# Editing a minibinder for a mosquito sulfur carrier protein

The target is the molybdopterin synthase sulfur carrier subunit of *Aedes aegypti*: MSQGHRSEEVVRVNLLFFAKSRELVGTSSLDNFPLATSGGHLSGSAVLGTICERFPELVAIRDSVIIAHNEQYCEDLTEPISLADGDEIAVIPPIAGG

The starting design is a 68-residue minibinder: SFLDDPNAPVNEADAFDASKLYVGEYIAAGRSEAARREKIEKLEKLLKRAVDEDGAKLFRYQLNFLRR

Predicted complex (target, then binder):
């Protein structure tokens, strides 16, 4: 009996942390990080939220950090990201100069 | 400064500082095509001097942003 759980899928991504993000987290990478997605999709803000739950140290820069998916910046965090196993998510501290 | 010495190694902190500077200059120049090409060239030269994977990856992320 197959139920309609097609909309909730765990996708495992490889996290990368650069510069201040790496210093706050204490590592440069974390492989196979599980994300609960809606049919393989999750907004950039939800991705960041899940990462911050695992690494509360990032909350200090959460509002300014940049998320990149497979080397493409997520310019609008409200937009869903199409995620697949083995995808790369980079957490990049703010780049714009003061 | 590593920007003043073309042979100095570039670590991840240097890569972040350079990316912040050059991407910031590109934006301040109104994201013009000329500024885009200039900053790509500067970042490509620095990437060749990168001494760790984290710095090299950061440069590639910035280059992908600019090359788009």
């Amino acid at each position: 009996m197959s139920q309609g759980h097609r909309s909730e899928e765990v996708v495992r991504v490889n996290l990368l942390f650069f510069a201040k993000s790496r210093e706050l987290v204490g590592t440069s990478s974390l492989d196979n990080f599980p994300l609960a997605t809606s049919g393989g999709h999750l907004s950039g803000s939800a991705v960041l939220g899940t990462i911050c739950e695992r690494f509360p140290e990032l909350v200090a820069i959460r509002d300014s950090v940049i998320i990149a998916h497979n080397e493409q910046y997520c310019e609008d965090l409200t937009e869903p990201i199409s995620l697949a196993d083995g995808d790369e998510i980079a957490v990049i501290p703010p780049i714009a100069g003061g | 400064s590593f920007l003043d010495d073309p042979n100095a190694p570039v670590n991840e902190a240097d890569a972040f500082d350079a990316s912040k500077l050059y991407v910031g200059e590109y934006i301040a120049a109104g994201r013009s095509e000329a500024a885009r090409r200039e900053k790509i060239e500067k970042l490509e030269k620095l990437l060749k001097r990168a001494v760790d994977e984290d710095g090299a990856k950061l440069f590639r992320y910035q280059l992908n942003f600019l090359r788009r």

The target's site centres on mostly hydrophobic strand residues, including Leu16, Phe18, Ile66, Ala68, Ala90 and Ile92. Around them lie Arg22, on a helix, and loops carrying Ala19, Glu71 to Glu75, and Pro93 to Ile95.

All structures and outcomes here are computed predictions, not measurements. Each variant is built on the best design so far and compared with it, beginning with the starting design, which has no reliable predicted placement on the target.

## What does isoleucine 27 to glutamate do?

The variant scores below the starting design. The edit puts a charge in place of a hydrophobic side chain on the binder's first helix, but neither design docks convincingly, so contacts cannot explain the drop.

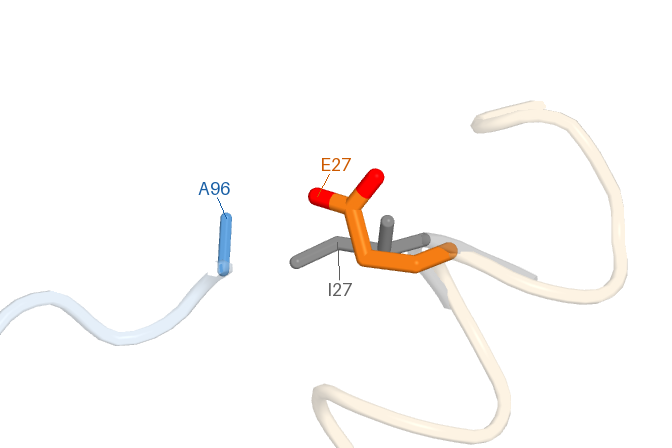
Isoleucine 27 to glutamate near target Ala96, with the old binder laid onto the new pose, the old side chain gray, the new one orange and the target blue. These views use one predicted model apiece and draw its polar contacts as dashes; some don't hold up in repeat predictions, and the text doesn't count them.

## How does aspartate 54 to arginine fare?

The modelled interface improves greatly, making this the best design so far. From the binder's third helix, Arg54 hydrogen-bonds to the backbone of target Phe17 and Ser28 and rests against Phe18 and Ser28. Its reach may help anchor this previously unsettled binder, despite the like charge of target Arg22 nearby.

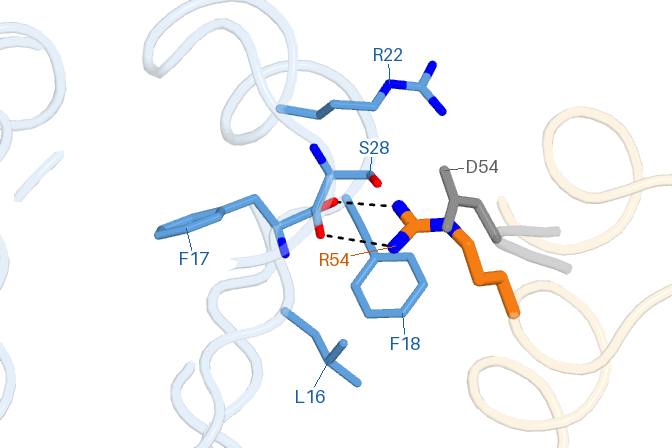
Aspartate 54 to arginine, with target Phe17, Phe18, Arg22 and Ser28.

## What about aspartate 17 to glutamate, lysine 20 to histidine, arginine 54 to aspartate and glutamine 62 to alanine?

The combination is predicted to be advantageous, and all four edits carry forward. On the binder's first helix, Glu17 grazes target Ile95, while His20 keeps lysine's contact with Ile95 and adds a hydrogen bond to the backbone of target Pro93. Binder Asp54 retains only the Phe18 contact, and Ala62 gives up a hydrogen bond to target Tyr73.

Elsewhere, binder Val23 shifts from target Ile95 to Tyr73, and binder Arg31 gains a salt bridge with target Glu75. No single edit can take the credit, but this background evidently does not need Arg54.

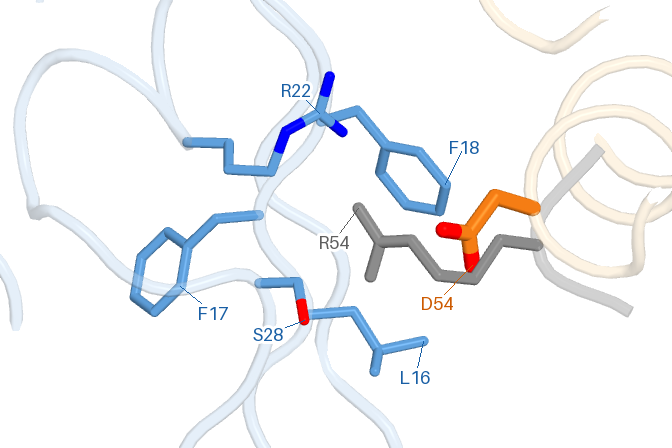
Arginine 54 to aspartate, with target Phe17, Phe18, Arg22 and Ser28.

## What comes of glutamate 12 to valine, lysine 57 to methionine, leucine 58 to methionine and alanine 62 to leucine?

The modelled interface deteriorates sharply, leaving no dependable placement. Beforehand, binder Glu12 and Lys57 form salt bridges with target Arg22 and Glu88, respectively, and binder Leu58 sits against target Phe18 and Ile92. Binder Ala62 only skims target Tyr73. Lost charge pairs or disturbed packing could be responsible, but the effects cannot be separated.

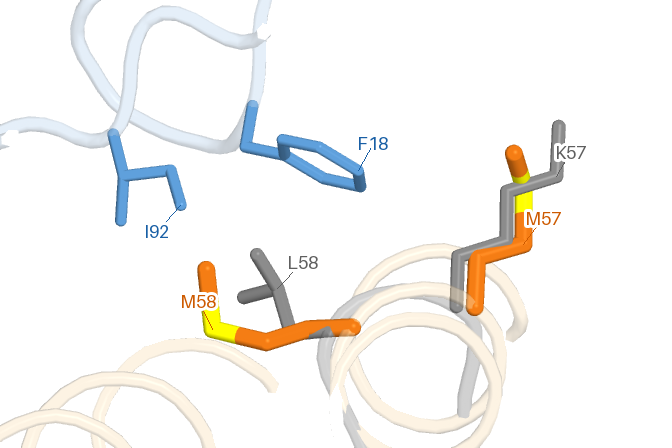
Lysine 57 to methionine and leucine 58 to methionine near target Phe18 and Ile92, with the old binder laid onto the new pose.

## What does tyrosine 61 to isoleucine change?

The modelled interaction gets weaker. On the binder's third helix, Tyr61 spans target Phe18, Ala68, Glu71, Tyr73, Ala90 and Ile92. Isoleucine loses Phe18, Ala90 and Ile92, suggesting that a shorter, branched side chain cannot cover the hydrophobic strands as the ring does.

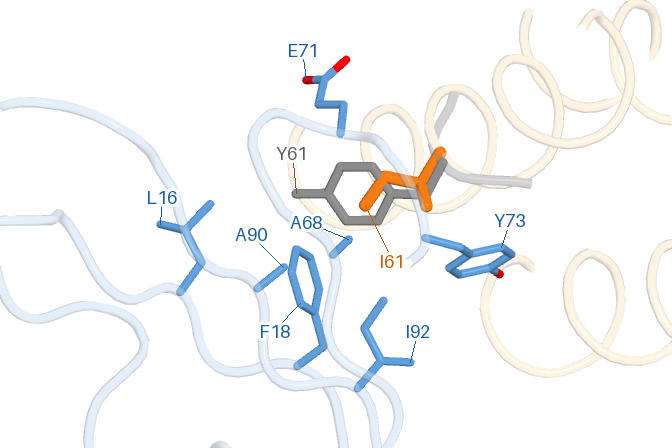
Tyrosine 61 to isoleucine, with target Phe18, Ala68, Glu71, Tyr73, Ala90 and Ile92.

## How does histidine 20 to phenylalanine compare?

It scores below the best design so far. Binder Phe20 lies against target Ile66, Pro94 and Ile95 but cannot hydrogen-bond to Pro93. Among other shifts, binder Lys57 loses its salt bridge with target Glu88. The contacts do not single out a cause.

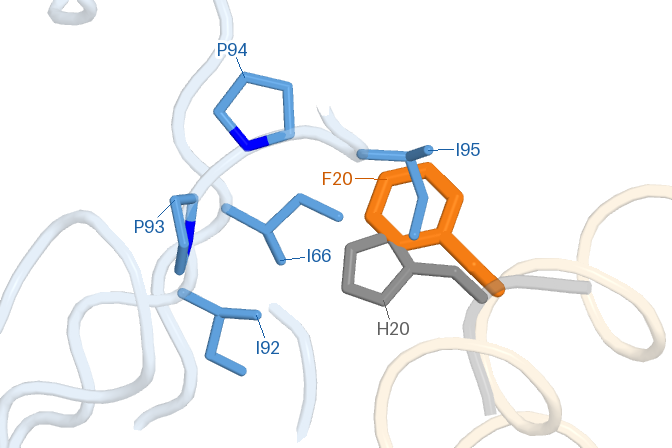
Histidine 20 to phenylalanine, with target Ile66 and Ile92 to Ile95.

## What about histidine 20 to leucine, lysine 57 to asparagine, leucine 58 to tyrosine and arginine 68 to phenylalanine?

Together they are predicted to destabilize the complex severely, and no trustworthy docking remains. The edits remove side chains that bond to target Glu88 and the backbone of Pro93 and Tyr73. Binder Tyr58 might also crowd target Phe18 and Ile92, though no one edit can be blamed.

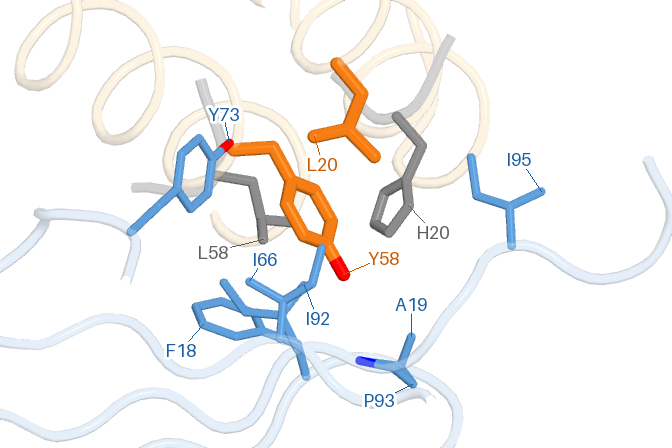
Leucine 58 to tyrosine and histidine 20 to leucine, with target Phe18, Ile66, Ile92, Pro93 and Ile95.

## What does phenylalanine 16 to leucine do?

The modelled interaction gets stronger, and the edit is kept. On the binder's first helix, phenylalanine touches target Ala19, Ile92, Pro93 and Ile95, whereas leucine meets only Pro93.

The smaller side chain may let the rest of the binder settle better. Binder Glu12 gains packing with target Ala19, binder Asp54 pairs with target Arg22, and binder Arg68 hydrogen-bonds to target Gln72, although the salt bridge to target Glu88 disappears.

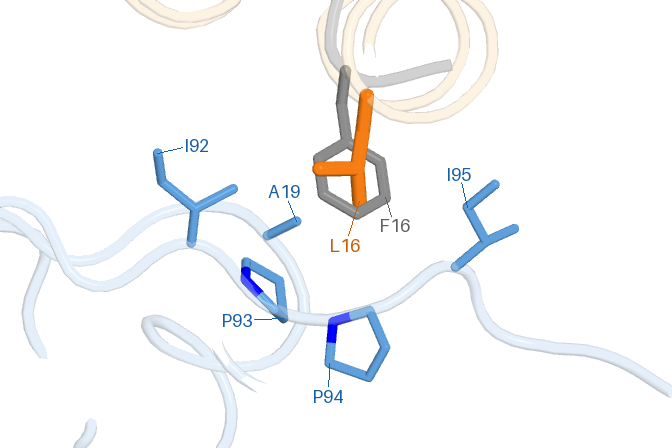
Phenylalanine 16 to leucine, with target Ala19 and Ile92 to Ile95.

## How does histidine 20 to glutamine fare?

The edit is predicted to be tolerated, with no real gain, so histidine stays. Glutamine preserves the contacts with target Ile66, Pro93, Pro94 and Ile95. It adds a hydrogen bond to the Ile95 backbone without evident benefit.

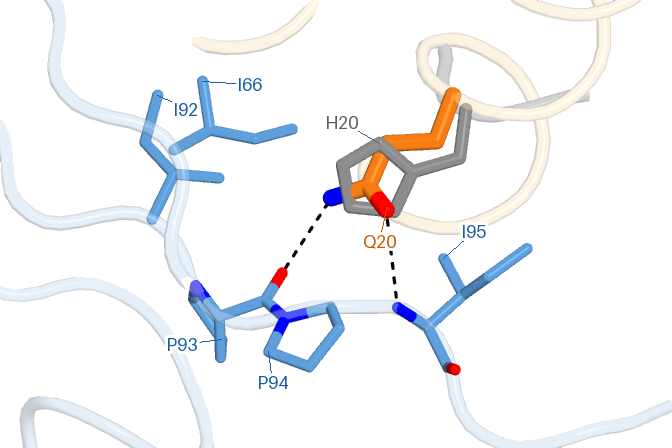
Histidine 20 to glutamine, with target Ile66 and Ile92 to Ile95.

## What happens with histidine 20 to tyrosine?

This variant scores about level with the best design so far, which stands. Tyrosine keeps histidine's packing and its hydrogen bond to target Pro93, so there appears to be room for a larger ring.

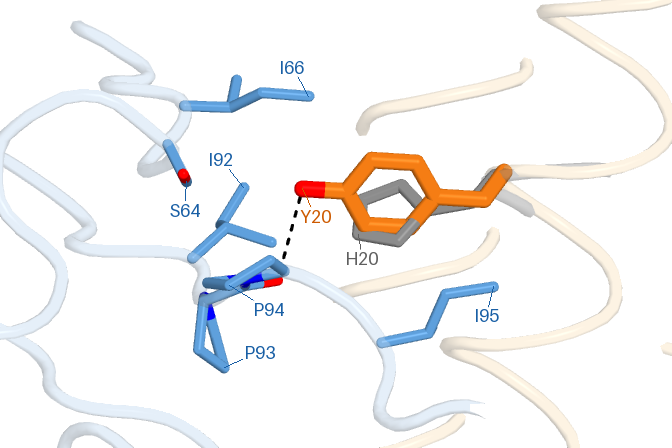
Histidine 20 to tyrosine, with target Ser64, Ile66 and Ile92 to Ile95.

## What does phenylalanine 65 to tyrosine change?

The modelled interface holds steady, and the edit is not kept. Either ring on the binder's third helix leans against target Tyr73 and Glu75. The new hydroxyl hydrogen-bonds to Glu75, a gain perhaps offset as binder Arg68 loses its bond to target Gln72.

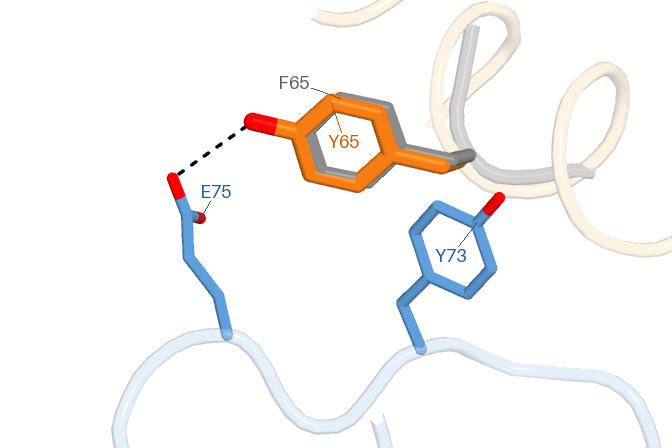
Phenylalanine 65 to tyrosine, with target Tyr73 and Glu75.

## How does glutamate 12 to tryptophan compare?

It is predicted to be damaging. On the binder's first helix, Glu12 forms a salt bridge with target Arg22 and a hydrogen bond to the backbone of Ala19. Tryptophan still touches Ala19 but makes neither bond, suggesting that bulk cannot replace these polar links.

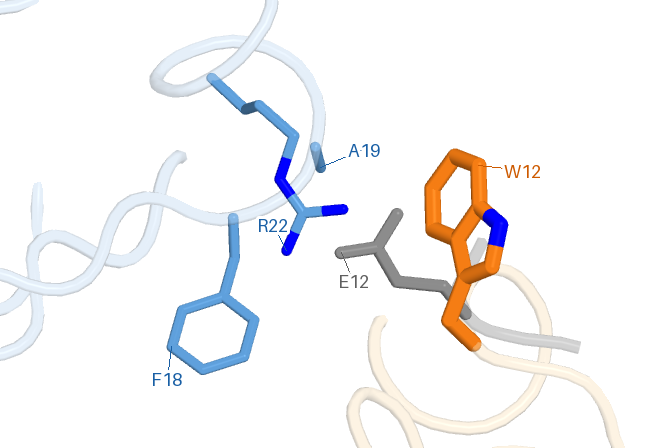
Glutamate 12 to tryptophan, with target Phe18, Ala19 and Arg22.

## What comes of leucine 16 to aspartate?

The modelled interaction gets much weaker. Binder Asp16 touches target Ala19 instead of Pro93, and binder Asp54 loses its salt bridge with target Arg22. A likely cost is placing a charge, which prefers water, against a nonpolar patch.

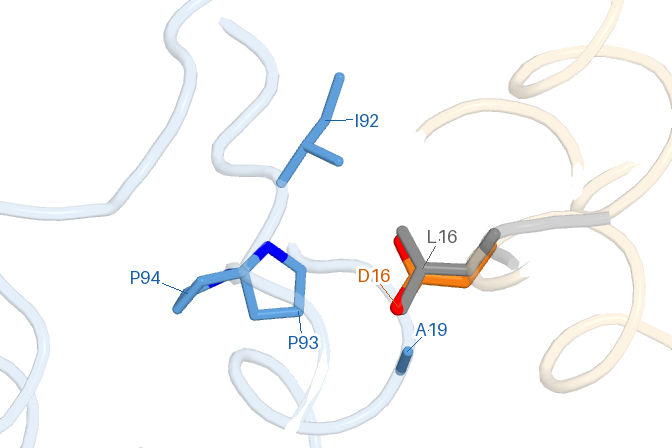
Leucine 16 to aspartate, with target Ala19, Ile92, Pro93 and Pro94.

## What about leucine 16 to phenylalanine, histidine 20 to glutamine, alanine 29 to serine and aspartate 54 to tryptophan?

The variant scores slightly below the best design so far. Binder Phe16 regains its broader packing, Gln20 bonds to the backbone of target Pro93 and Ile95, and binder position 29 still makes no lasting contact. Binder Trp54 trades the salt bridge with target Arg22 for added packing against target Leu16 and Ser28. The earlier comparison with leucine makes Phe16 a plausible contributor, but it is not isolated here.

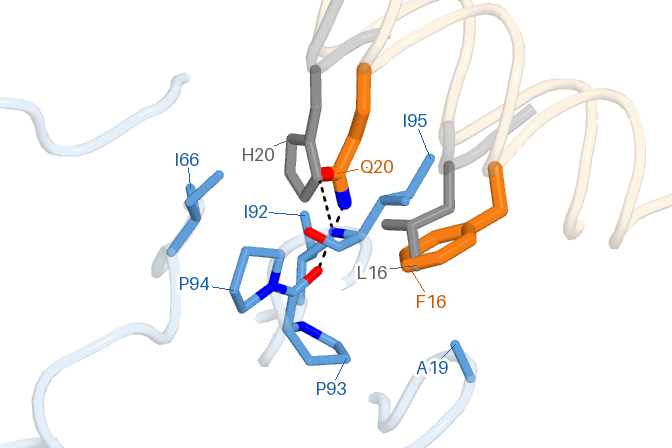
Histidine 20 to glutamine and leucine 16 to phenylalanine, with target Ala19, Ile66 and Ile92 to Ile95.

## What does histidine 20 to methionine do?

It is predicted to be tolerated, scoring about the same, and histidine remains. Methionine touches target Ile66 and Ile95 but drops the Pro94 contact and the Pro93 hydrogen bond. That bond therefore seems dispensable here, and its loss alone is unlikely to explain phenylalanine's result.

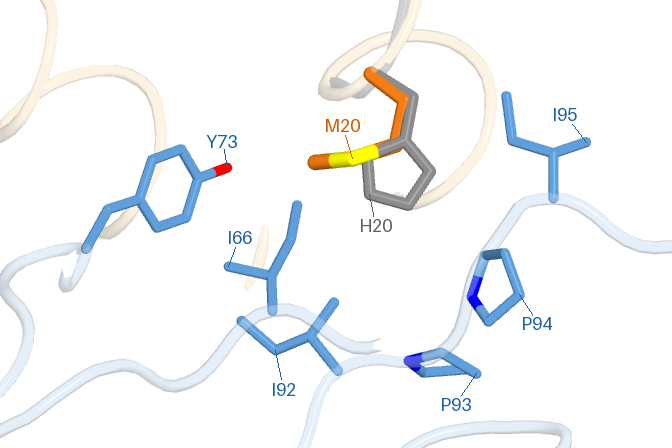
Histidine 20 to methionine, with target Ile66, Tyr73 and Ile92 to Ile95.

## How does arginine 68 to tryptophan fare?

The variant scores about even and is not carried forward. At the binder's tail, Arg68 hydrogen-bonds to target Gln72 and the backbone of Tyr73, whereas tryptophan finds no consistent partner. Those bonds probably contribute little.

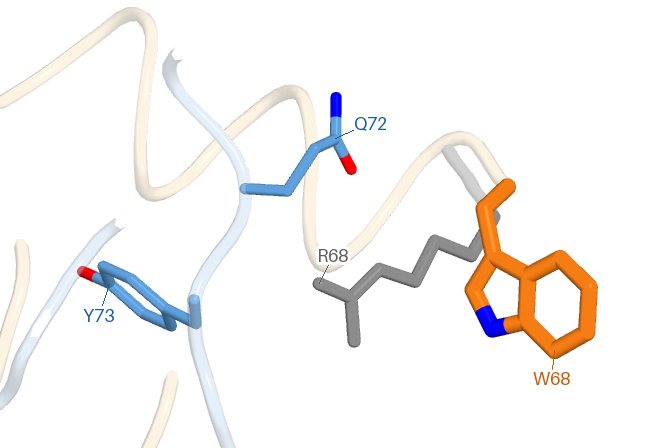
Arginine 68 to tryptophan, with target Gln72 and Tyr73.

## What does this target want from a binder?

The best design overall is: SFLDDPNAPVNEADALEASHLYVGEYIAAGRSEAARREKIEKLEKLLKRAVDEDGAKLFRYALNFLRR

It carries phenylalanine 16 to leucine, aspartate 17 to glutamate, lysine 20 to histidine and glutamine 62 to alanine. It scores far above the start, with a confidently predicted interface.

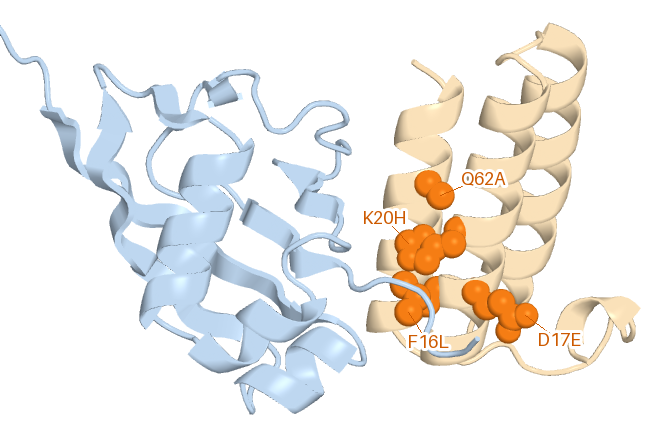
The whole final complex, with the target pale blue, the binder pale orange and side chains that differ from the start as orange spheres.

The predictions favor hydrophobic cover of target Phe18 and Ile92, supplied by a broad ring at binder position 61 alongside Leu58, which is never edited alone. They also favor glutamate at binder position 12, facing target Arg22, and a moderately sized nonpolar side chain at 16. Binder Asp54, Arg31 and Arg60 add modelled salt bridges to target Arg22, Glu75 and Glu71, respectively, though the last two pairs are untested and the choice at 54 appears to depend on the background.

There is more freedom at binder position 20, where histidine, glutamine, tyrosine and methionine score alike, at 65, which accepts phenylalanine or tyrosine, and at 68. The predictions argue against aspartate at 16 especially, and also against isoleucine at 61, tryptophan at 12, phenylalanine at 20 and, less certainly, glutamate at 27.